Designing a minibinder against an alphaproteobacterial protein-tyrosine-phosphatase

Target sequence: MSGSGTSMLSVLFVCTGNICRSPMAEGMLRAQADLWGVGDRLSVDSAGMTRWHEGEEPTPEGQIAAATRGYFIGDLRSRPVTSADFDNFDWIICMTREHQRALRERRRSADQAQILLATAFSPYLGTIDIDDPWGLGQAAYDRALDQLEQCCADILVRVRASVAA

Starting binder sequence: QNEENLLKALAKVNKLAAYVKKKNGGSLPPELNEKLKKIREKYQKKLKEADKEKDYDKYEEKRAEIKVEQFEEYAKAILEAKKQ

This is the structural model for those sequences.
């Protein structure tokens, strides 16, 4: 009756530099999945559209925003999106329409990854892009993470339905 | 000084959390996550009350102090979990 009751769903969050939005989203989804009891059914990673910050930690503001919500991302390191990501992840979830367009142009027709906007999971938020908080102060990071917190909750609803089937 | 203390507390909690995650397959244990959630709720109430401060300098100082306390409490909880 089960066969796929232990199936793993793999999710990659993408933003531009992988030091602001996507590491916050990665940490939040992983922490919430564990609280929801589905952490063993979910693999989460993050990457950037560029390699400008490869090897760097998330920004201090992003680490503070995450920590005030009880999850800790100081061990994450920026990396660029690779062609293997399009084969290795079920969902590639990006922050803006520009990210989505660029990723879809890189995706080959044989690749299985779906390229999704984070806010597509939460249409009632009334926003389409999750804006880059870089250089705009702690409040901008907190606002981006408020949006991502709602998106991650709605992503998890879909994850639970997907892995339960 | 409050910013420096906040960054020190952040570094401590991140280091402890990284160690526990590494020993627990990339995640914090569910029991610890539940305790961290309760700590988050406690301090969110304190931060919300601090948002009522009208003096901007006092507002910033108050929030920084509360975050330092929050991160220190996280560090204690994680350290206790590390010792088990």
């Amino acid at each position: 009756m089960s066969g796929s009751g232990t199936s793993m769903l793999s999710v990659l969050f993408v933003c531009t530099g992988n030091i602001c939005r996507s590491p916050m989203a990665e940490g939040m989804l992983r922490a919430q999945a564990d609280l929801w009891g589905v952490g063993d059914r979910l693999s989460v990673d993050s990457a950037g559209m560029t390699r400008w910050h490869e090897g760097e930690e998330p920004t201090p503001e992003g680490q503070i925003a995450a920590a005030t919500r009880g999850y800790f991302i100081g061990d994450l390191r920026s990396r660029p999106v690779t062609s293997a990501d399009f084969d290795n992840f079920d969902w590639i979830i990006c922050m803006t329409r520009e990210h989505q367009r660029a990723l879809r142009e890189r995706r080959r027709s044989a690749d299985q990854a779906q390229i999704l906007l984070a806010t597509a999971f939460s249409p009632y938020l009334g926003t389409i892009d999750i804006d880059d908080p870089w250089g705009l102060g702690q409040a901008a990071y907190d606002r981006a993470l408020d949006q991502l917190e709602q998106c991650c909750a709605d992503i998890l609803v879909r994850v639970r339905a997907s892995v339960a089937a | 000084q409050n910013e420096e203390n906040l960054l020190k507390a952040l570094a401590k909690v991140n280091k402890l959390a990284a160690y526990v995650k590494k020993k627990n397959g990339g995640s914090l244990p569910p029991e610890l996550n539940e305790k961290l959630k309760k700590i988050r709720e406690k301090y969110q109430k304190k931060l919300k009350e601090a948002d009522k401060e009208k003096d901007y300098d006092k507002y910033e100082e108050k929030r920084a102090e509360i975050k330092v306390e929050q991160f220190e409490e996280y560090a204690k909880a994680i350290l206790e979990a590390k010792k088990q």

All structures here are predicted, and every binding outcome is computed from them rather than measured.

Trial 1. The L10Y/S27N mutant should bind about as well as the current lead, which is the starting design. In binder helix 1, Y10 keeps leucine's packing against target Q63 and I64, reaches A67 and hydrogen-bonds to Q63, while binder N14 loses its own bond to Q63. In the following loop, N27 swaps serine's hydrogen bond to target D34 for one to R30. Gains and losses appear to cancel, and neither mutation is kept.

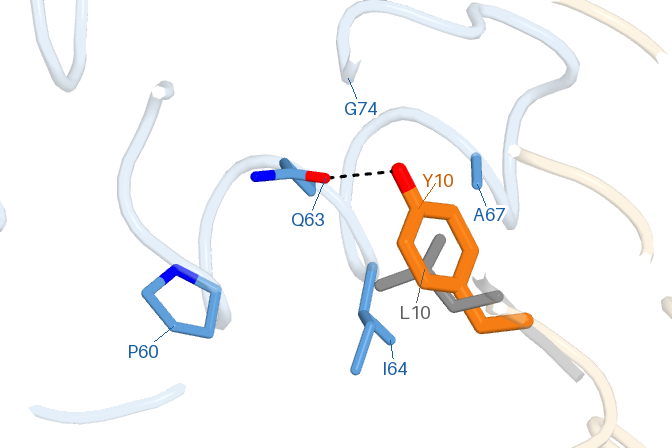
L10Y near target Q63, I64 and A67, with the old side chain gray, the new one orange and target residues blue. Here and below, any dashes link polar atoms that lie close in one sampled model; a bond that most other predictions lack is treated as absent in the text.

Trial 2. R40H/Q70L is expected to leave binding essentially unchanged. In binder helix 2, R40 forms a salt bridge with target E149 but also lies against the like-charged R69. Histidine keeps the packing and sheds both the attraction and the repulsion, which may offset each other. In helix 3, L70 still touches target T68, although its hydrocarbon side chain cannot make glutamine's bond to the backbone there. The lead stays.

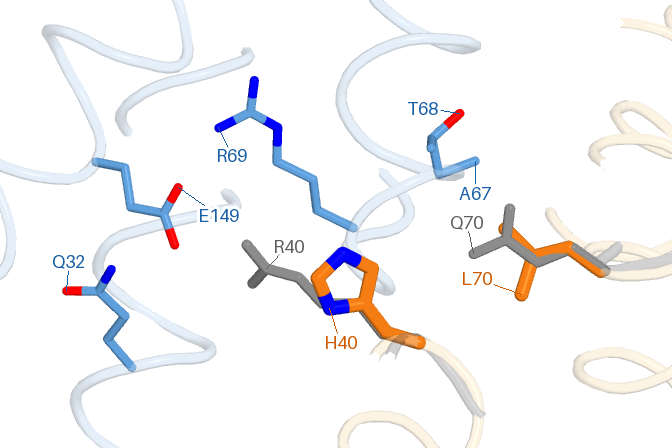
R40H and Q70L beside target T68, R69 and E149.

Trial 3. For A18K/Q70Y, predicted affinity is far lower than that of the current lead. Yet K18 in helix 1 touches target D75 as alanine did, and Y70 preserves the packing and backbone hydrogen bond at T68. The losses lie elsewhere: binder R40 leaves its salt bridge with E149, and binder F71 leaves I64. The bulkier side chains may shift how the binder sits, but neither can be singled out, and both are discarded.

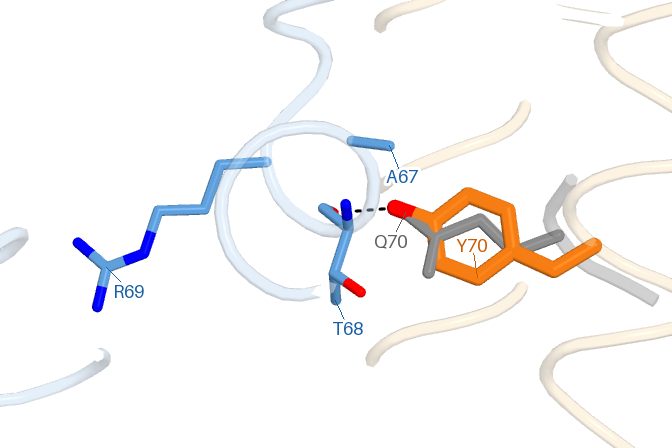
Q70Y with target A67, T68 and R69.

Trial 4. The binder with N14Q/L28M should bind about as avidly as the current lead. Glutamine, one carbon longer than asparagine, keeps the hydrogen bond to target Q63, adds bonds to the backbone of I73 and G74, and reaches F72. In the binder loop, however, M28 gives up leucine's contact with F72 and only grazes D34. A polar gain may be balancing a hydrophobic loss, and the lead is unchanged.

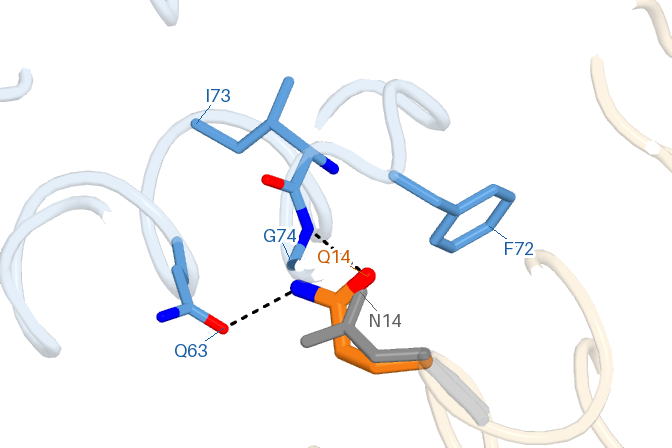
N14Q among target Q63, F72, I73 and G74.

Trial 5. Carrying L7P/R40N, the binder is predicted to interact much more weakly than the current lead. L7 only brushes target P60 and I64, and proline makes no lasting contact. N40 stays against R69 without the E149 salt bridge, a loss tolerated in trial 2. Suspicion therefore falls on proline, which lacks the backbone NH a helix needs and may distort helix 1, though asparagine could contribute. The pair is dropped.

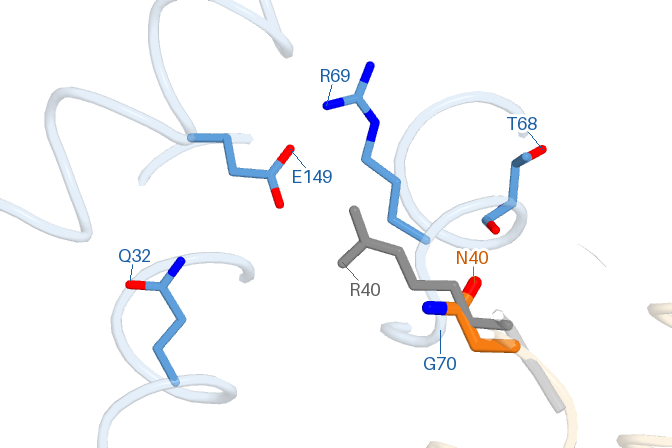
R40N near target R69 and E149.

Trial 6. The Y74N/I78S mutant should bind much as the current lead does. In helix 3, Y74 hydrogen-bonds to the backbone of target A67 and G70 and rests on G70 and F72; asparagine retains only the F72 contact. S78 loses isoleucine's hold on F72. The contacts do not explain why this costs so little, but neither large side chain seems essential. The lead stands.

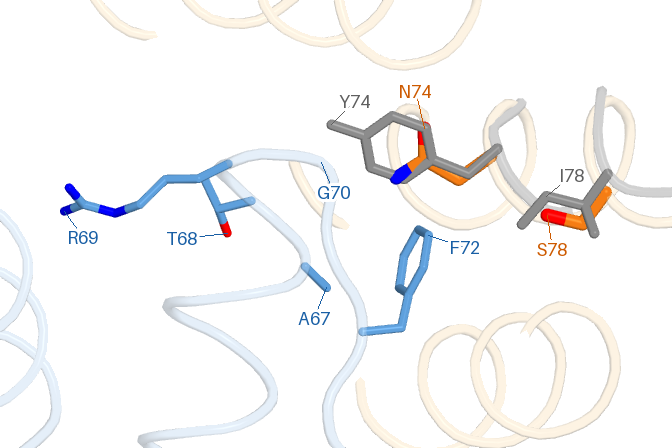
Y74N and I78S facing target A67, G70 and F72.

Trial 7. L10M/K21Y is expected to weaken binding sharply. M10 covers target Q63 and I64 as leucine did. The larger change is in the other helix 1 position, where K21 forms a salt bridge with target D75 and hydrogen-bonds to the F72 backbone. Uncharged tyrosine loses both and lies against R30, while binder L28 also comes off F72. Losing the lysine is the likelier cause, and neither mutation is kept.

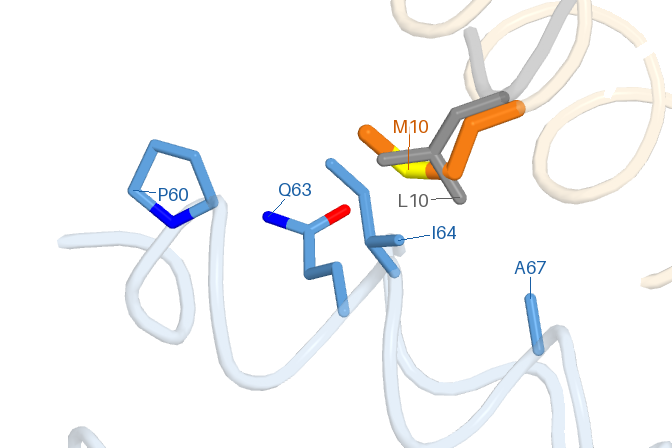
L10M against target Q63 and I64.

Trial 8. With E34D/Y74P, computed affinity falls far below that of the current lead. In helix 2, the shorter aspartate no longer reaches target L35. P74 loses all of tyrosine's contacts, and binder N33 and L36 separate from target L35 and F72, respectively. Since asparagine was tolerated at position 74, a proline-induced distortion of helix 3 is more plausible than a need for the ring, though D34 in the binder may share the blame. Both are discarded.

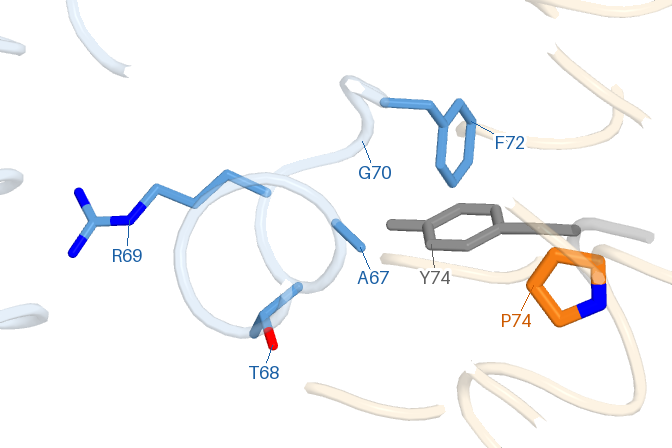
Y74P opposite target A67, G70 and F72.

Trial 9. The binder with L10S/K21R should bind about as tightly as the current lead. Arginine reproduces lysine's salt bridge to target D75 and its bond to the F72 backbone, consistent with positive charge being what matters there. The small S10 hardly reaches Q63 and I64, while binder N14 trades its bond to Q63 for bonds to the I73 and G74 backbone. Position 10 appears forgiving. The lead remains.

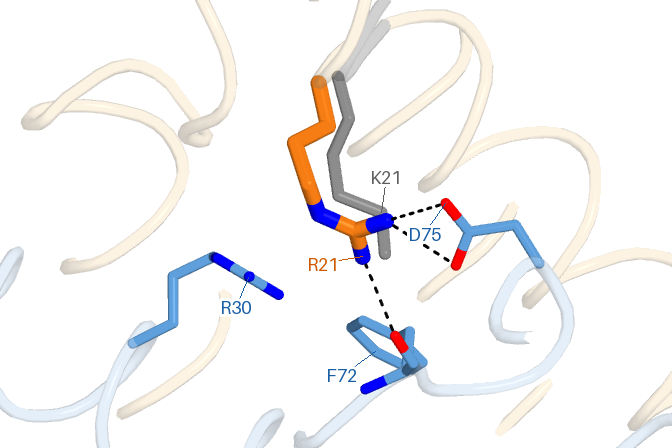
K21R with target F72 and D75.

Trial 10. Carrying N14H/S27L, the binder forms a predicted interaction far weaker than that of the current lead. H14 keeps the hydrogen bond to target Q63 and packs on Q63, F72 and G74. L27 cannot make serine's bond to D34, but that bond also vanished in trials 1 and 9 at no net cost. Binder A18 and N33 lose touch with D75 and L35, hinting at a shifted fit, although the contacts leave the large drop unexplained. The pair is dropped.

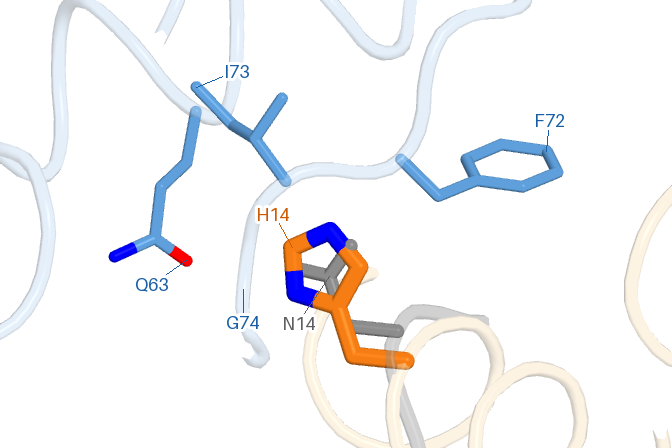
N14H beside target Q63, F72 and G74.

Trial 11. The P30V/F71Y mutant should bind more avidly than the current lead. In helix 2, V30 touches target D34, where proline had no steady contact. In helix 3, Y71 keeps phenylalanine's packing on A67 and T68, and exchanges packing on I64 for hydrogen bonds to the I64 backbone and to T68. A hydroxyl-bearing ring plausibly suits this partly polar helix surface, though the two mutations cannot be credited separately. Both enter the new lead.

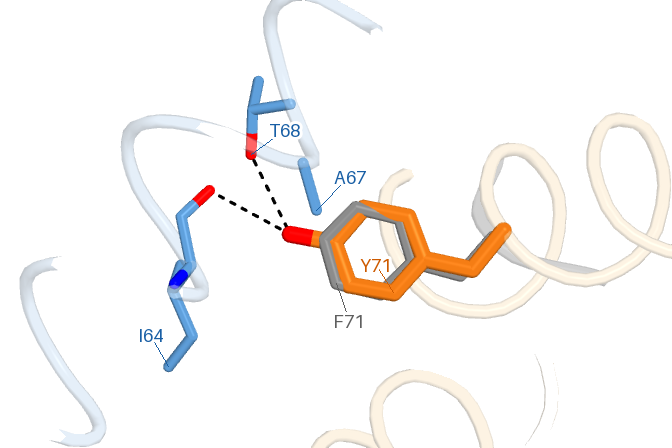
F71Y against target I64, A67 and T68.

Trial 12. N33F/Y74Q is expected to weaken binding greatly relative to this new lead. In helix 2, N33 touches only target L35, whereas phenylalanine spreads onto A31 and the target's Y71 as well. Q74 keeps the A67 backbone bond and F72 contact but loses tyrosine's bonds to the T68 and G70 backbone. Either the lost bonds or a poorly accommodated ring could be responsible, and the pair is not adopted.

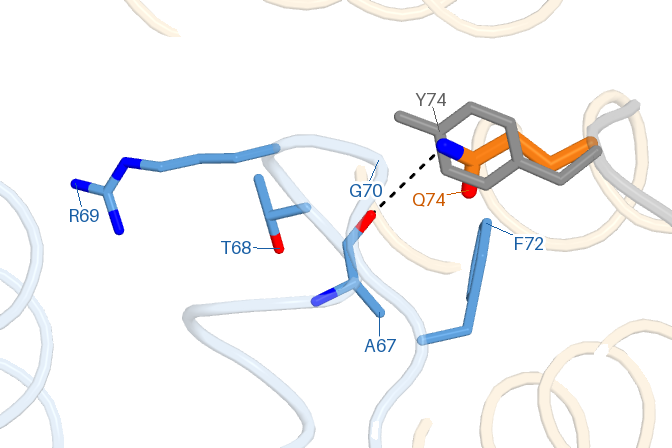
Y74Q near target A67, T68, G70 and F72.

Trial 13. For K21Y/I78V, predicted affinity is lower than that of the current lead. This time Y21 keeps the bond to the target F72 backbone and packs on that residue, but the D75 salt bridge is again absent. The shorter V78 only skims F72. Because serine was tolerated at position 78, and both K21Y variants fare poorly, the missing charge is the better explanation. The lead is retained.

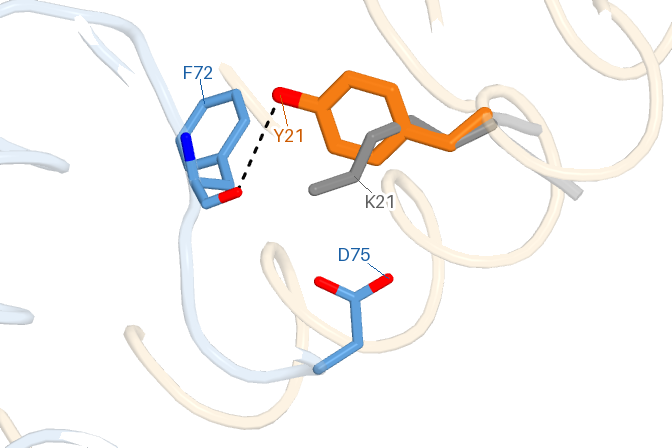
K21Y with target F72 and D75.

Trial 14. The binder with E3Y/Y74Q should bind more avidly than the current lead. Early in helix 1, Y3 lightly touches target P60 and I64, where glutamate had no lasting contact, and binder L6 and L10 now pack on I64. Q74 makes the same contacts as in trial 12, which points to F33 as the likelier problem there. Better hydrophobic cover of I64 may explain the gain, though neither mutation is tested alone. Both are carried forward.

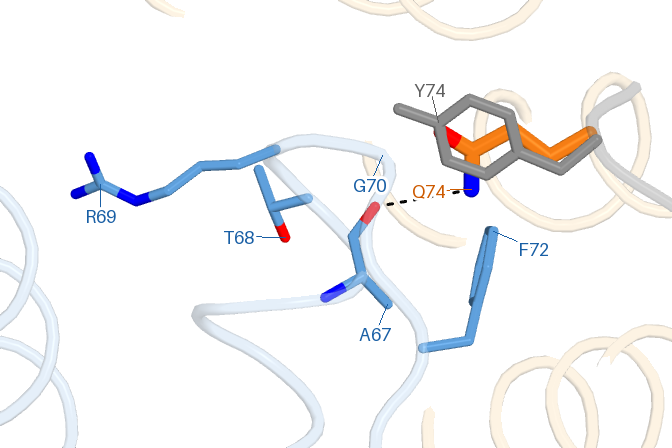
Y74Q alongside target A67, G70 and F72.

Trial 15. Carrying N33F/K67R, the binder is predicted to interact more weakly than the updated lead. In helix 3, K67 only grazes the target, whereas arginine packs on I64, hydrogen-bonds to T68 and forms a salt bridge with D142. F33 contacts target A31, D34 and L35. Against these additions, binder Y71 loses its packing on T68. The extra contacts do not explain the decline, but F33 again accompanies one. Neither mutation is kept.

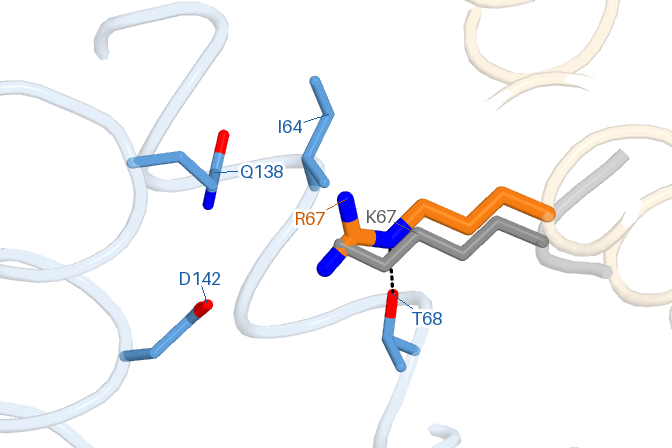
R67 of the K67R mutation with target I64, T68 and D142.

Trial 16. The Y19A/N33F mutant should bind less avidly than the current lead. Position 19 in helix 1 has no steady target contact as either residue, although removing a ring could affect the binder's own fold. F33 again lies on target A31, D34 and L35. With three different partners it accompanies weaker predicted binding, suggesting that a bulky hydrophobic ring fits poorly at this partly charged edge. The lead stays.

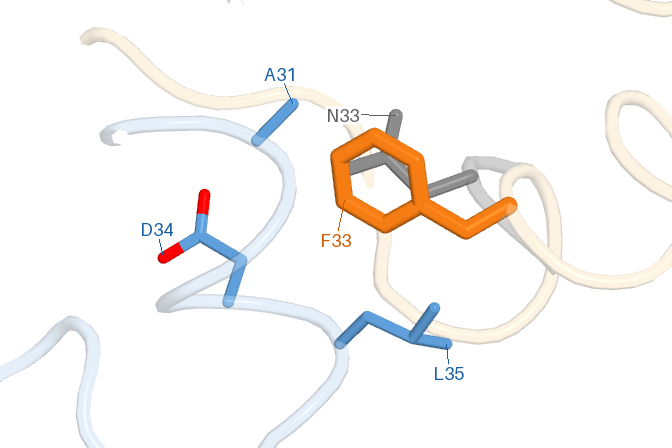
N33F against target A31, D34 and L35.

The best design overall comes from trial 14 and carries E3Y/P30V/F71Y/Y74Q. It has a confidently modelled interface and is predicted to bind better than the starting design.

Final sequence: QNYENLLKALAKVNKLAAYVKKKNGGSLPVELNEKLKKIREKYQKKLKEADKEKDYDKYEEKRAEIKVEQYEEQAKAILEAKKQ

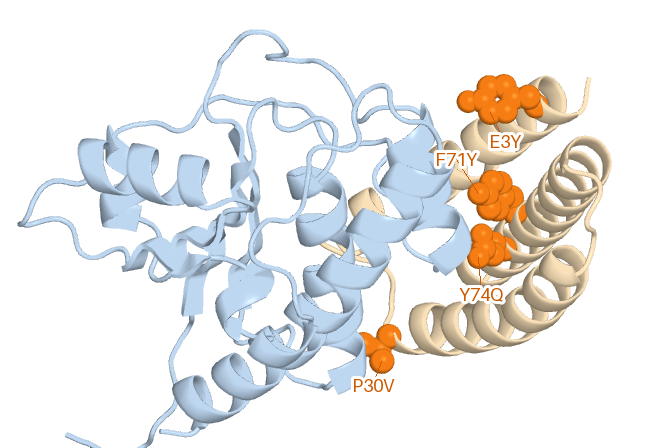
The final complex, with the target pale blue, the binder pale orange and side chains that differ from the start as orange spheres.

The predictions favor a binder that surrounds the target's loop residue F72 with mostly hydrophobic side chains, here V13, A17, L28, L36 and I78, although position 78 can be smaller. Beside this patch they favor lysine or arginine at position 21 to pair with target D75, and asparagine or glutamine at position 14 to bond with Q63 or the loop backbone. Along the target helix bearing I64, A67 and T68, the best design combines packing from L6 and L10 with a tyrosine at position 71 that both packs and hydrogen-bonds. Y71 arrived together with V30, and Y3 with Q74, so these are supported as pairs. Positions 10, 40 and 74 accept some quite different side chains.

The predictions argue against proline at helical positions 7 and 74, tyrosine in place of the charge at 21, and phenylalanine at 33, with A18K/Q70Y and N14H/S27L disfavored as pairs. A larger side chain that adds contacts does not by itself promise better predicted binding to this target.